# Substitutions in a nanobody designed against a Streptomyces ATPase domain

The starting design is a 126-residue nanobody that sits against a largely helical face of a Streptomyces histidine kinase/HSP90-like ATPase domain-containing protein. All structures and binding outcomes here are computed predictions, with no affinity measurements behind them.

Target sequence: MTFAPLALPPPPAALTLERRLTIRSLLPPRDAQAARIQALTCMATFGWPDPLGLAVATVDHLVRNASQFGRCADKEIGLRIARTEADDLLIDVTDHNPEFPSFEQAAAGFLGKGLWRIAQYGGVVSWHPHECGLGKTVRAVLRGDRS

Starting nanobody: QVQLVESGGGLVQAGGSLRLSCAASGNIFKIYVMGWYRQTPGSQRELVATILFDKDYGAGNTNYVDSVKGRFTISGDNAKNTVYLQMSSLKPEDTAVYYCNLLNANLDRFEVYKYWGQGTQVTVSS

Backbone model:
């Protein structure tokens, strides 16, 4: 199977801390709520700097989108939350829809403020289809407080 | 605001046990995470253990740093907003100031507030 619609983004840096989780998908509001709880516990575990609200909001938005548009009915949404050597927070959400045709419009804020808000605080959102053609990962990288 | 009151620290010989307690009071939301960090002079605070509280469902998920797994147990009393750290098989490298931590969360509004206790000294002698 050859599947190369987009260049994959390079890894931002090696990971120092990582939590990998799954959410059995039911409904977008419930799945997002479960994700917010998991984000809270991950941030507590990592010692992530204040404010934690953007990180929780980012996880909520990415998981809600996967639940709503990711063909996840009766399947699991993948969630990885990680801290990099550069002290950034990396959030990966994996679903079962290999396409994201509206990504550029969503990132620019034309389809709601979720992805756009991430960029306004210096975060970077990207996505890549899986080589198997059976899903995609949407990635957000949030910078930590660099004092 | 939220206040954290820590107790239970002290001096103990290697191989011994201690139990730390931390009670939270104030305006505490439905979902919050409590835990323990520790710090030695010249180092950053290190996670020890965390526990999730949900006022409707009680104490839930726990996490530990690898160096304390099997020796330390975090538990909670949801009715008292209190977290405990049972420390067993203590080693000299466990010597540190132990800080209680609380993340108070209004997750529907993406609001998370962090609070720290004053710290309690644990000293493990050879």
């Amino acid at each position: 199977m050859t599947f190369a619609p987009l260049a994959l983004p390079p890894p931002p840096a090696a990971l120092t801390l990582e939590r990998r989780l799954t959410i059995r998908s039911l409904l977008p509001p419930r799945d997002a709520q479960a994700a917010r709880i998991q984000a809270l516990t991950c941030m507590a575990t990592f010692g992530w700097p204040d404010p934690l609200g953007l990180a929780v909001a980012t996880v909520d938005h990415l998981v809600r989108n996967a639940s709503q548009f990711g063909r996840c009915a009766d399947k699991e949404i993948g969630l990885r939350i990680a801290r990099t050597e550069a002290d950034d927070l990396l959030i990966d959400v994996t679903d079962h829809n290999p396409e994201f045709p509206s990504f550029e419009q969503a990132a620019a804020g034309f389809l709601g403020k979720g992805l756009w808000r991430i960029a306004q605080y210096g975060g970077v959102v990207s996505w890549h289809p899986h080589e198997c053609g059976l899903g995609k990962t949407v990635r957000a990288v949030l910078r930590g407080d660099r004092s | 605001q939220v206040q954290l009151v820590e107790s239970g620290g002290g001096l103990v010989q290697a191989g011994g046990s201690l139990r730390l307690s931390c009670a939270a009071s104030g305006n505490i939301f439905k979902i919050y995470v409590m835990g323990w960090y520790r710090q030695t002079p010249g180092s950053q605070r290190e996670l020890v253990a965390t526990i999730l509280f949900d006022k409707d469902y009680g104490a839930g998920n726990t996490n530990y740093v690898d160096s304390v797994k099997g020796r330390f147990t975090i538990s909670g009393d949801n009715a008292k907003n209190t977290v405990y750290l049972q420390m067993s098989s203590l080693k000299p490298e466990d010597t540190a100031v132990y800080y209680c931590n609380l993340l108070n969360a209004n997750l529907d509004r993406f609001e998370v507030y962090k609070y720290w206790g004053q710290g309690t000294q644990v000293t493990v002698s050879s």

Numbering runs sequentially along each chain, not by an antibody scheme. The binder's Val33, Thr50, Leu52, Leu103, Ala105 and Val112 cover a mostly nonpolar patch around the target's Ile37, Leu40, Thr41, Ala44 and Leu52. In CDR3, Leu107, Asp108 and Phe110 gather around the target's Arg36, while Lys114 reaches the backbone of the target's Trp48. Framework residues Tyr37 and Asn63 hydrogen-bond to the target's Ala44 backbone and Arg19, respectively.

## Tyr32 to Phe, Asp54 to Asn and Phe110 to Tyr

With these substitutions, the candidate is predicted to outperform the starting design as a binder. Binder positions 32 (CDR1) and 54 (CDR2) make no lasting target contact before or after. Tyr110 keeps phenylalanine's packing on the target's Arg36, Val56, Ala57 and Asp60, also reaches His61, and hydrogen-bonds to Asp60. The added hydroxyl plausibly helps, although its effect is not isolated. All three substitutions carry forward.

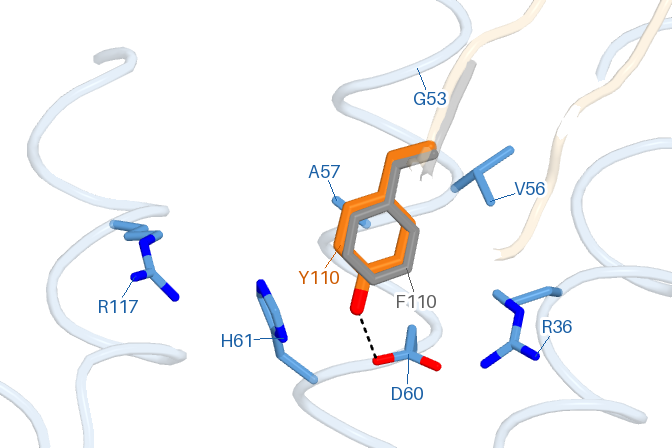
Phe110 to Tyr, with the old side chain gray, the new one orange and target residues, including Arg36, Val56 and Asp60, blue. Throughout, dashed lines are the polar contacts of just the one model drawn; the text goes by what most predictions agree on, which may be fewer bonds.

## Tyr110 to Pro

With proline at 110, the modelled complex seems far more loosely bound than the best design so far. No reliable pose emerges. Proline lacks the aromatic ring and hydroxyl that engage the target around Asp60, and it may also distort CDR3. Tyr110 stays.

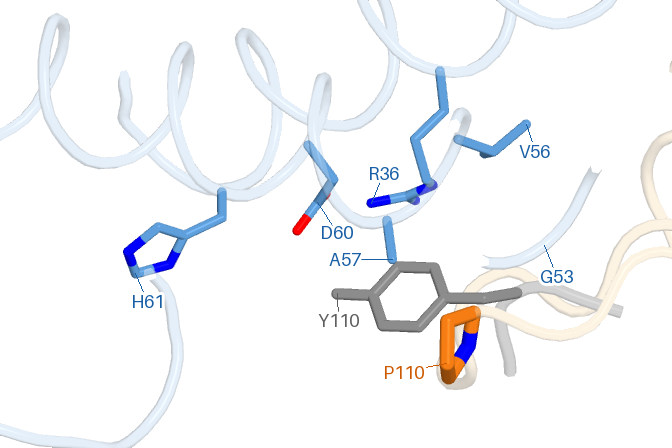
Tyr110 to Pro beside the target's Arg36, Val56, Ala57 and Asp60.

## Ala105 to Gly

The Gly105 candidate is a stronger predicted binder than the best design so far. Yet this CDR3 position gives up its packing on the target's Leu40, and the binder's Leu52 loses the target's Thr41. These losses do not explain the gain; glycine's backbone freedom may let the loop settle more comfortably. Gly105 is retained.

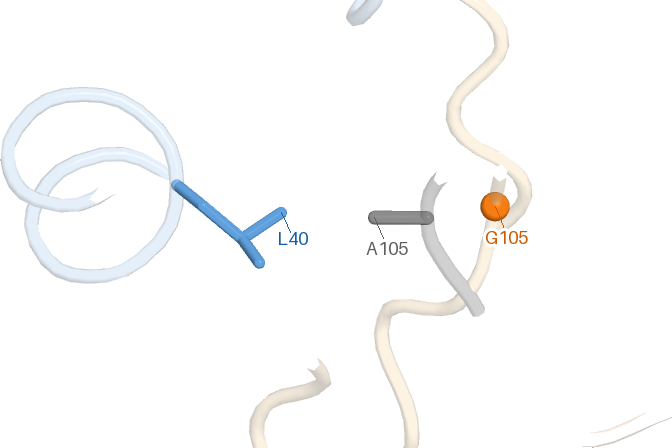
Ala105 to Gly beside the target's Leu40.

## Thr50 to Phe, Leu103 to Glu and Val112 to Phe

If these substitutions are made, the best design so far is expected to remain much the better binder. The candidate has no dependable pose. The original side chains together cover the target's Leu40, Met43, Ala44 and Leu52. A carboxylate on that nonpolar surface or crowding by the new rings could be responsible, and none is kept.

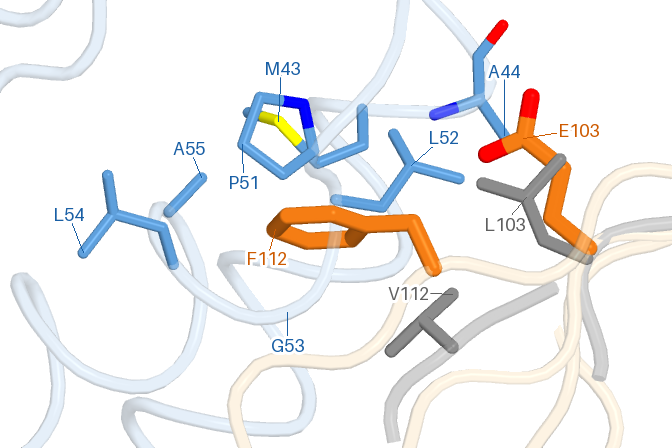
Val112 to Phe and Leu103 to Glu, laid onto the earlier design's pose, near the target's Met43, Ala44 and Leu52.

## Leu107 to Met

With methionine at 107, the predicted complex seems much looser. Leucine packs on the target's Arg36, Ile37, Leu40 and Val56. Methionine keeps Arg36 and Leu40 and makes a backbone hydrogen bond to Arg36, but the other contacts disappear, as does the salt bridge from the binder's Asp108 to Arg36. Leucine's branched shape apparently fits better, and it stays.

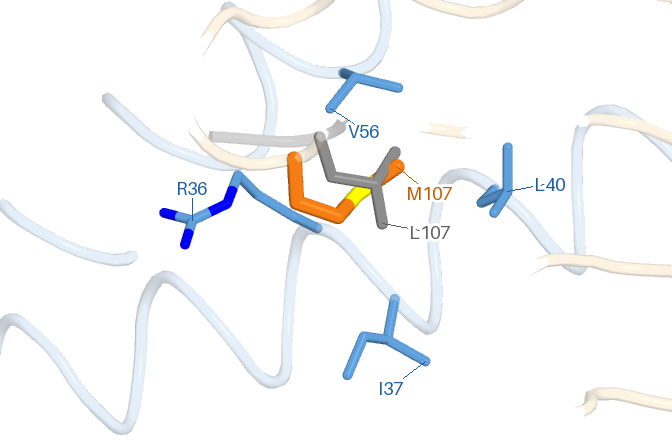
Leu107 to Met among the target's Arg36, Ile37, Leu40 and Val56.

## Leu52 to Phe

The candidate with phenylalanine at binder position 52 is a weaker predicted binder than the best design so far. Both side chains pack on the target's Ile37 from CDR2, so the contacts leave the decline unexplained. The larger ring gains no new partner and is not adopted.

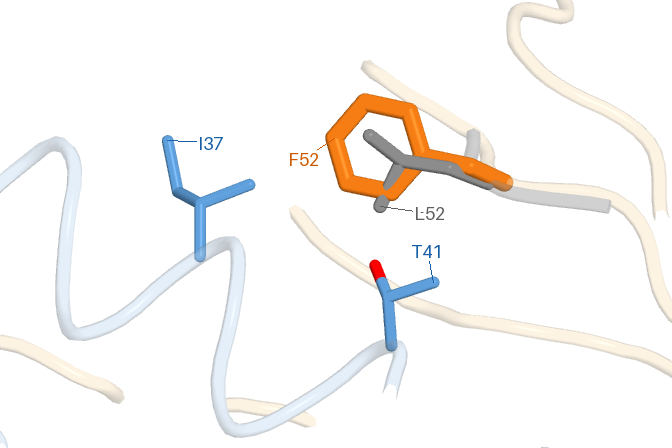
The binder's Leu52 to Phe near the target's Ile37 and Thr41.

## Ile31 to Leu, Asp108 to Asn and Tyr110 to Leu

If this set goes ahead, the best design so far is predicted to stay far ahead. No credible pose is found. The set reshapes the CDR1 side chain touching the target's Ile37, removes the charge paired with Arg36, and removes the hydroxyl bonded to Asp60. Their separate costs are unknown, and all are discarded.

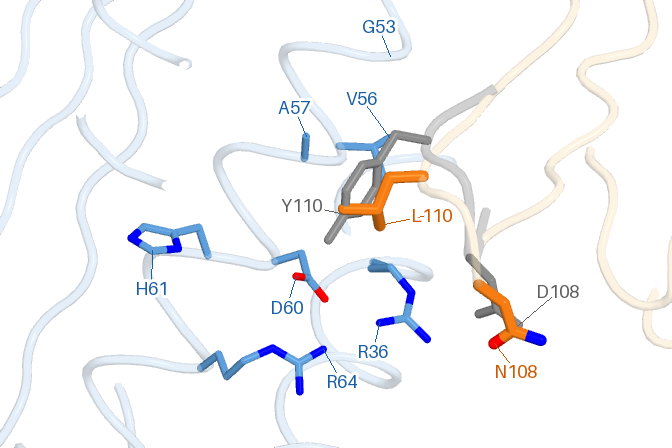
Tyr110 to Leu and Asp108 to Asn near the target's Arg36, Val56 and Asp60.

## Leu103 to Phe

With phenylalanine at 103, the modelled complex seems about as tightly bound as the best design so far. The ring keeps leucine's contacts with the target's Met43, Ala44 and Leu52 but misses Leu40, and the binder's Thr50 loses Ala44. The site appears to tolerate a larger nonpolar group without benefiting, so Leu103 remains.

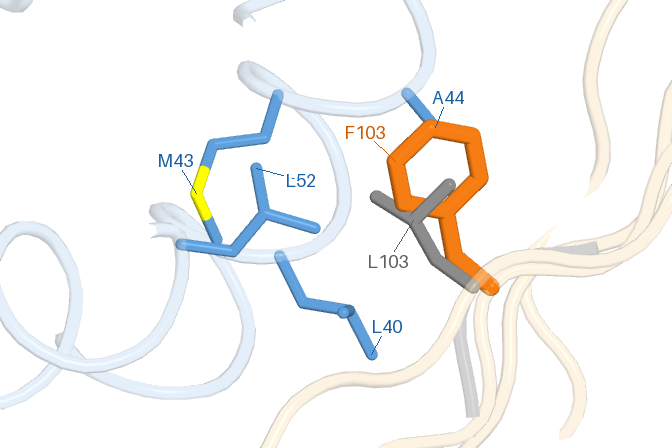
Leu103 to Phe against the target's Leu40, Met43, Ala44 and Leu52.

## Phe32 to Met, Val33 to Ser and Leu107 to Thr

This candidate is a much weaker predicted binder than the best design so far, and its placement is uncertain. Phe32 only grazes the target's Leu40, whereas Val33 packs on Leu40 and Ala44, and Leu107 spans Arg36, Ile37, Leu40 and Val56. Small polar replacements probably cover this surface poorly, though no single substitution can be blamed. None is retained.

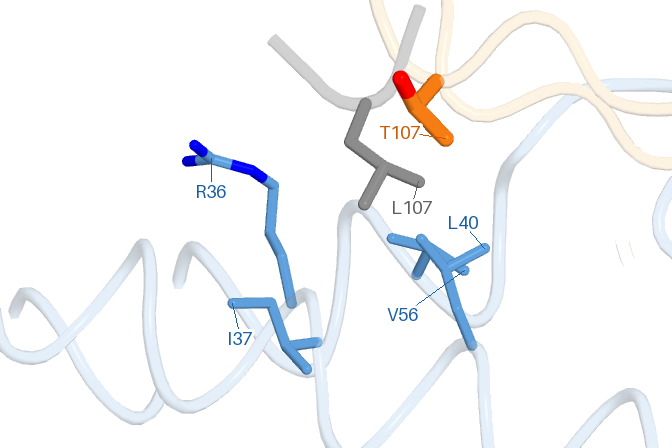
Leu107 to Thr beside the target's Arg36, Ile37, Leu40 and Val56.

## Val33 to Tyr

If tyrosine replaces Val33, the best design so far is expected to bind far better than the candidate. No trustworthy pose results. Valine lies against the target's Leu40 and Ala44, where a bulky phenol ring probably has too little room. Val33 stays.

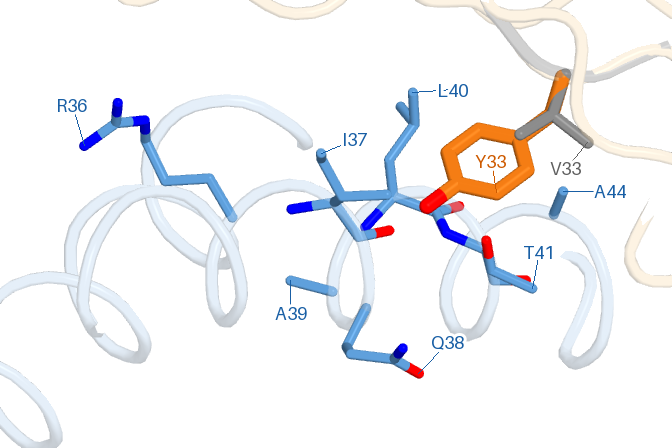
Val33 to Tyr, laid onto the earlier design's pose, near the target's Ile37, Leu40, Thr41 and Ala44.

## Thr50 to Leu, Leu103 to Phe and Tyr110 to His

With these substitutions, the predicted complex seems more loosely bound. The binder's Leu50 keeps the target's Ala44 and adds Thr45, while Phe103 loses Leu40 and Met43. His110 still hydrogen-bonds to Asp60 but no longer reaches Arg36, Gly53 or His61, and the binder's Lys114 loses its bond to the target's Trp48. Since Phe103 alone is about neutral, the other substitutions or the combination likely bear the cost. The set is dropped.

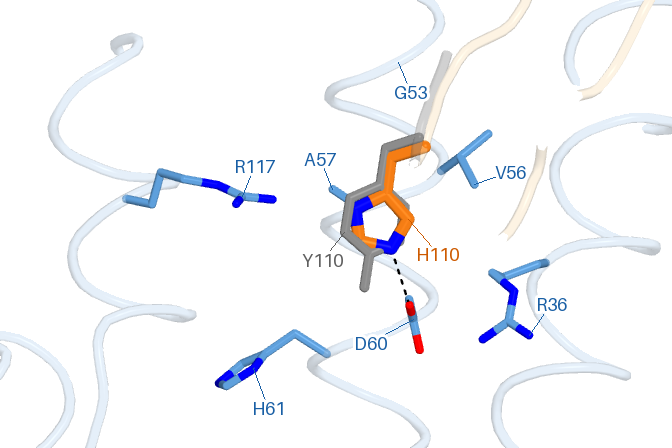
Tyr110 to His near the target's Arg36, Val56, Ala57 and Asp60.

## Ile31 to Leu, Leu52 to Ile and Leu107 to Met

This candidate is a far weaker predicted binder than the best design so far, with no settled pose. All three original binder residues touch the target's Ile37. The replacements remain hydrophobic, which suggests that shape matters here, although Met107 is already very costly alone and could account for the decline. Nothing carries forward.

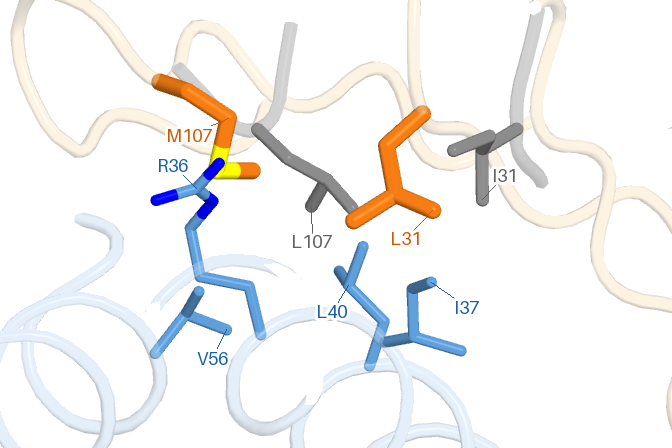
Leu107 to Met and Ile31 to Leu around the target's Arg36, Ile37, Leu40 and Val56.

## Tyr110 to Ser

If serine takes position 110, the best design so far is predicted to remain much the stronger binder. Of tyrosine's broad footprint, only the contact with the target's Ala57 survives, and the binder's Leu103 also loses the target's Leu52. Serine has a hydroxyl but seems too short to bond to Asp60 or cover the helix. Tyr110 is kept.

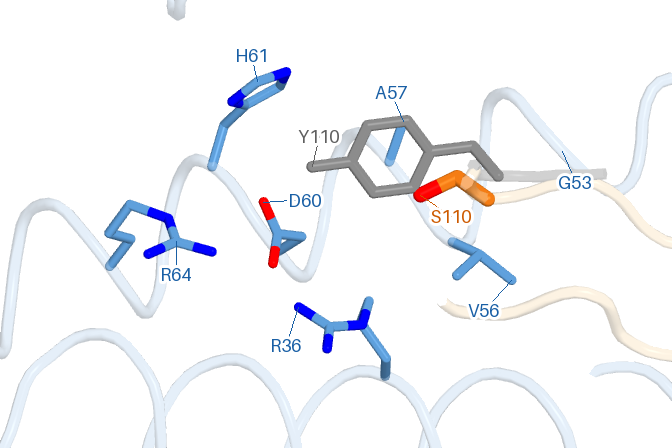
Tyr110 to Ser near the target's Val56, Ala57 and Asp60.

## Tyr110 to Arg

With arginine at 110, the modelled complex seems far looser and has no well-defined pose. Arginine could in principle pair with the target's Asp60, but it would also bring positive charge near Arg36 and remove the aromatic ring over Val56 and Ala57. It is not adopted.

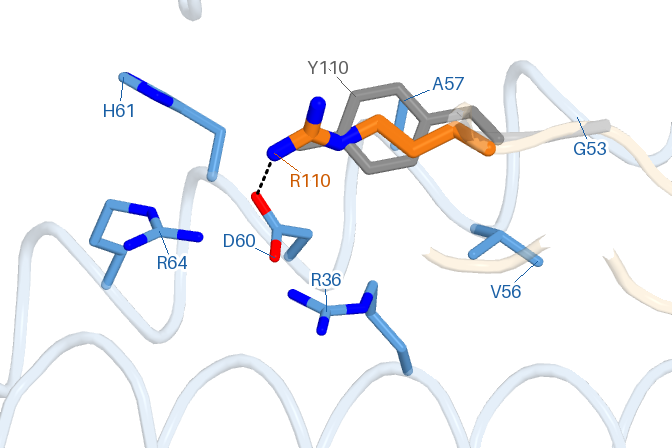
Tyr110 to Arg near the target's Arg36, Val56, Asp60 and Arg64.

## Ile31 to Met, Leu107 to Asn and Tyr110 to Arg

This candidate is a much weaker predicted binder than the best design so far, again without a reliable pose. Arg110 alone has that effect, so little can be learned about Met31, which replaces a contact with the target's Ile37, or Asn107, which puts an amide where leucine meets Leu40 and Val56. All are set aside.

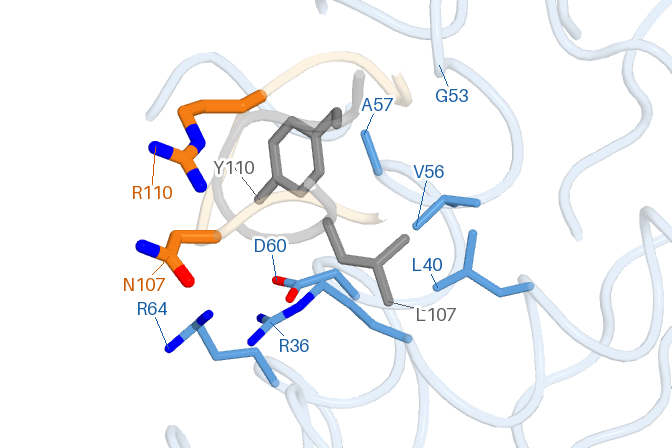
Tyr110 to Arg and Leu107 to Asn near the target's Arg36, Leu40, Val56 and Asp60.

## Ile31 to Thr, Leu107 to Ile and Val112 to Thr

If these substitutions go ahead, the best design so far is expected to keep a large lead. The candidate cannot be placed with confidence. The threonines introduce hydroxyls where nonpolar side chains meet the target's Ile37, Leu40 and Leu52, while isoleucine moves the branch point at binder position 107. Any of these could disturb packing, and none is kept.

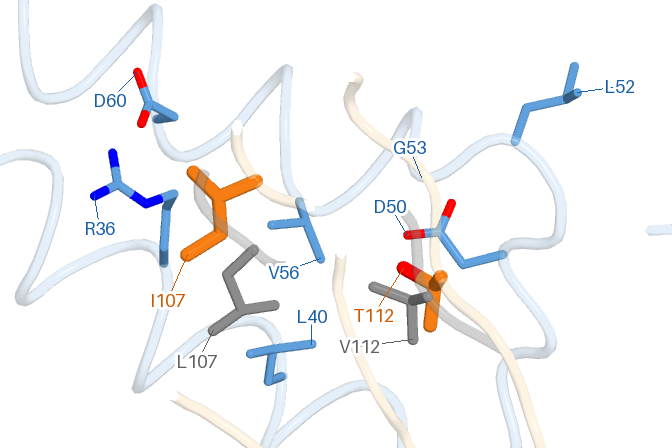
Leu107 to Ile and Val112 to Thr near the target's Arg36, Leu40, Leu52 and Val56.

## Leu107 to Val

With valine at 107, the predicted complex seems more loosely bound. The shorter side chain touches only the target's Arg36, giving up Ile37, Leu40 and Val56, and the binder's Lys114 loses the target's Leu52. As with methionine, nonpolar character appears insufficient without leucine's shape. Leu107 remains.

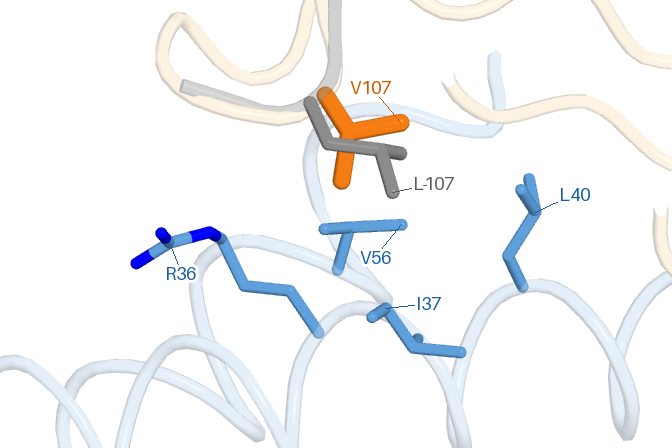
Leu107 to Val among the target's Arg36, Ile37, Leu40 and Val56.

## Lys114 to Thr

The Thr114 candidate is a stronger predicted binder than the best design so far. Lysine hydrogen-bonds to the backbone of the target's Trp48 and packs on its Leu52. Threonine instead hydrogen-bonds to the target's Asp50 through both side chain and backbone, and the binder's Thr50 gains packing on the target's Thr45. A short hydroxyl side chain may hold this target loop more firmly than flexible lysine does. Thr114 is retained.

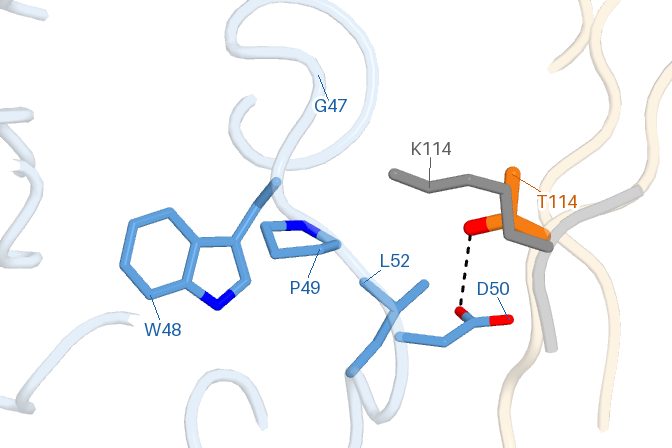
Lys114 to Thr beside the target's Trp48, Asp50 and Leu52.

## The final design and the target's preferences

The best design overall carries Phe32, Asn54, Gly105, Tyr110 and Thr114. It is predicted to bind far better than the starting design, and its interface is modelled with confidence.

Final nanobody: QVQLVESGGGLVQAGGSLRLSCAASGNIFKIFVMGWYRQTPGSQRELVATILFNKDYGAGNTNYVDSVKGRFTISGDNAKNTVYLQMSSLKPEDTAVYYCNLLNGNLDRYEVYTYWGQGTQVTVSS

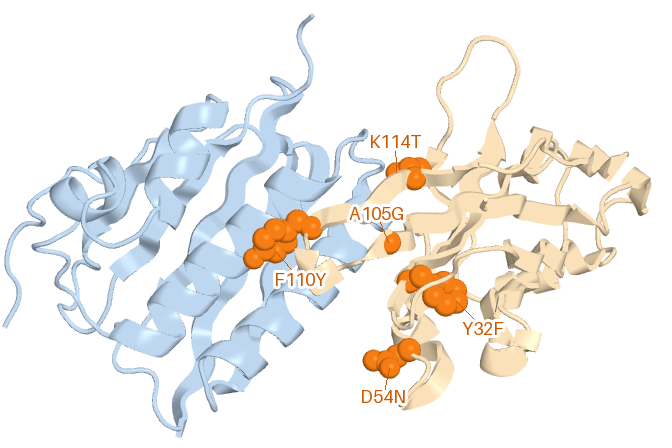
The final complex, with the target pale blue, the binder pale orange and side chains that differ from the start as orange spheres.

The predictions favor closely fitted nonpolar side chains over the target's Ile37, Leu40, Met43, Ala44 and Leu52. On the binder, that means compact valine at 33, leucine at 52 and 107, and leucine or phenylalanine at 103, with glycine at 105. Ile31 and Val112 complete this surface, though neither is varied alone.

Around that patch, the predictions favor tyrosine at binder position 110, covering the target's Val56 and Ala57 while bonding to Asp60, and threonine at 114, facing the target's Asp50. The final model also retains the salt bridge from the binder's Asp108 to the target's Arg36, and the framework hydrogen bonds from Tyr37 and Asn63.

The predictions argue against aromatic bulk at binder positions 33 and 52, methionine or valine at 107, and proline, serine or arginine at 110. Polar or charged groups on the nonpolar patch also look unfavorable, although that evidence comes only from combined substitutions.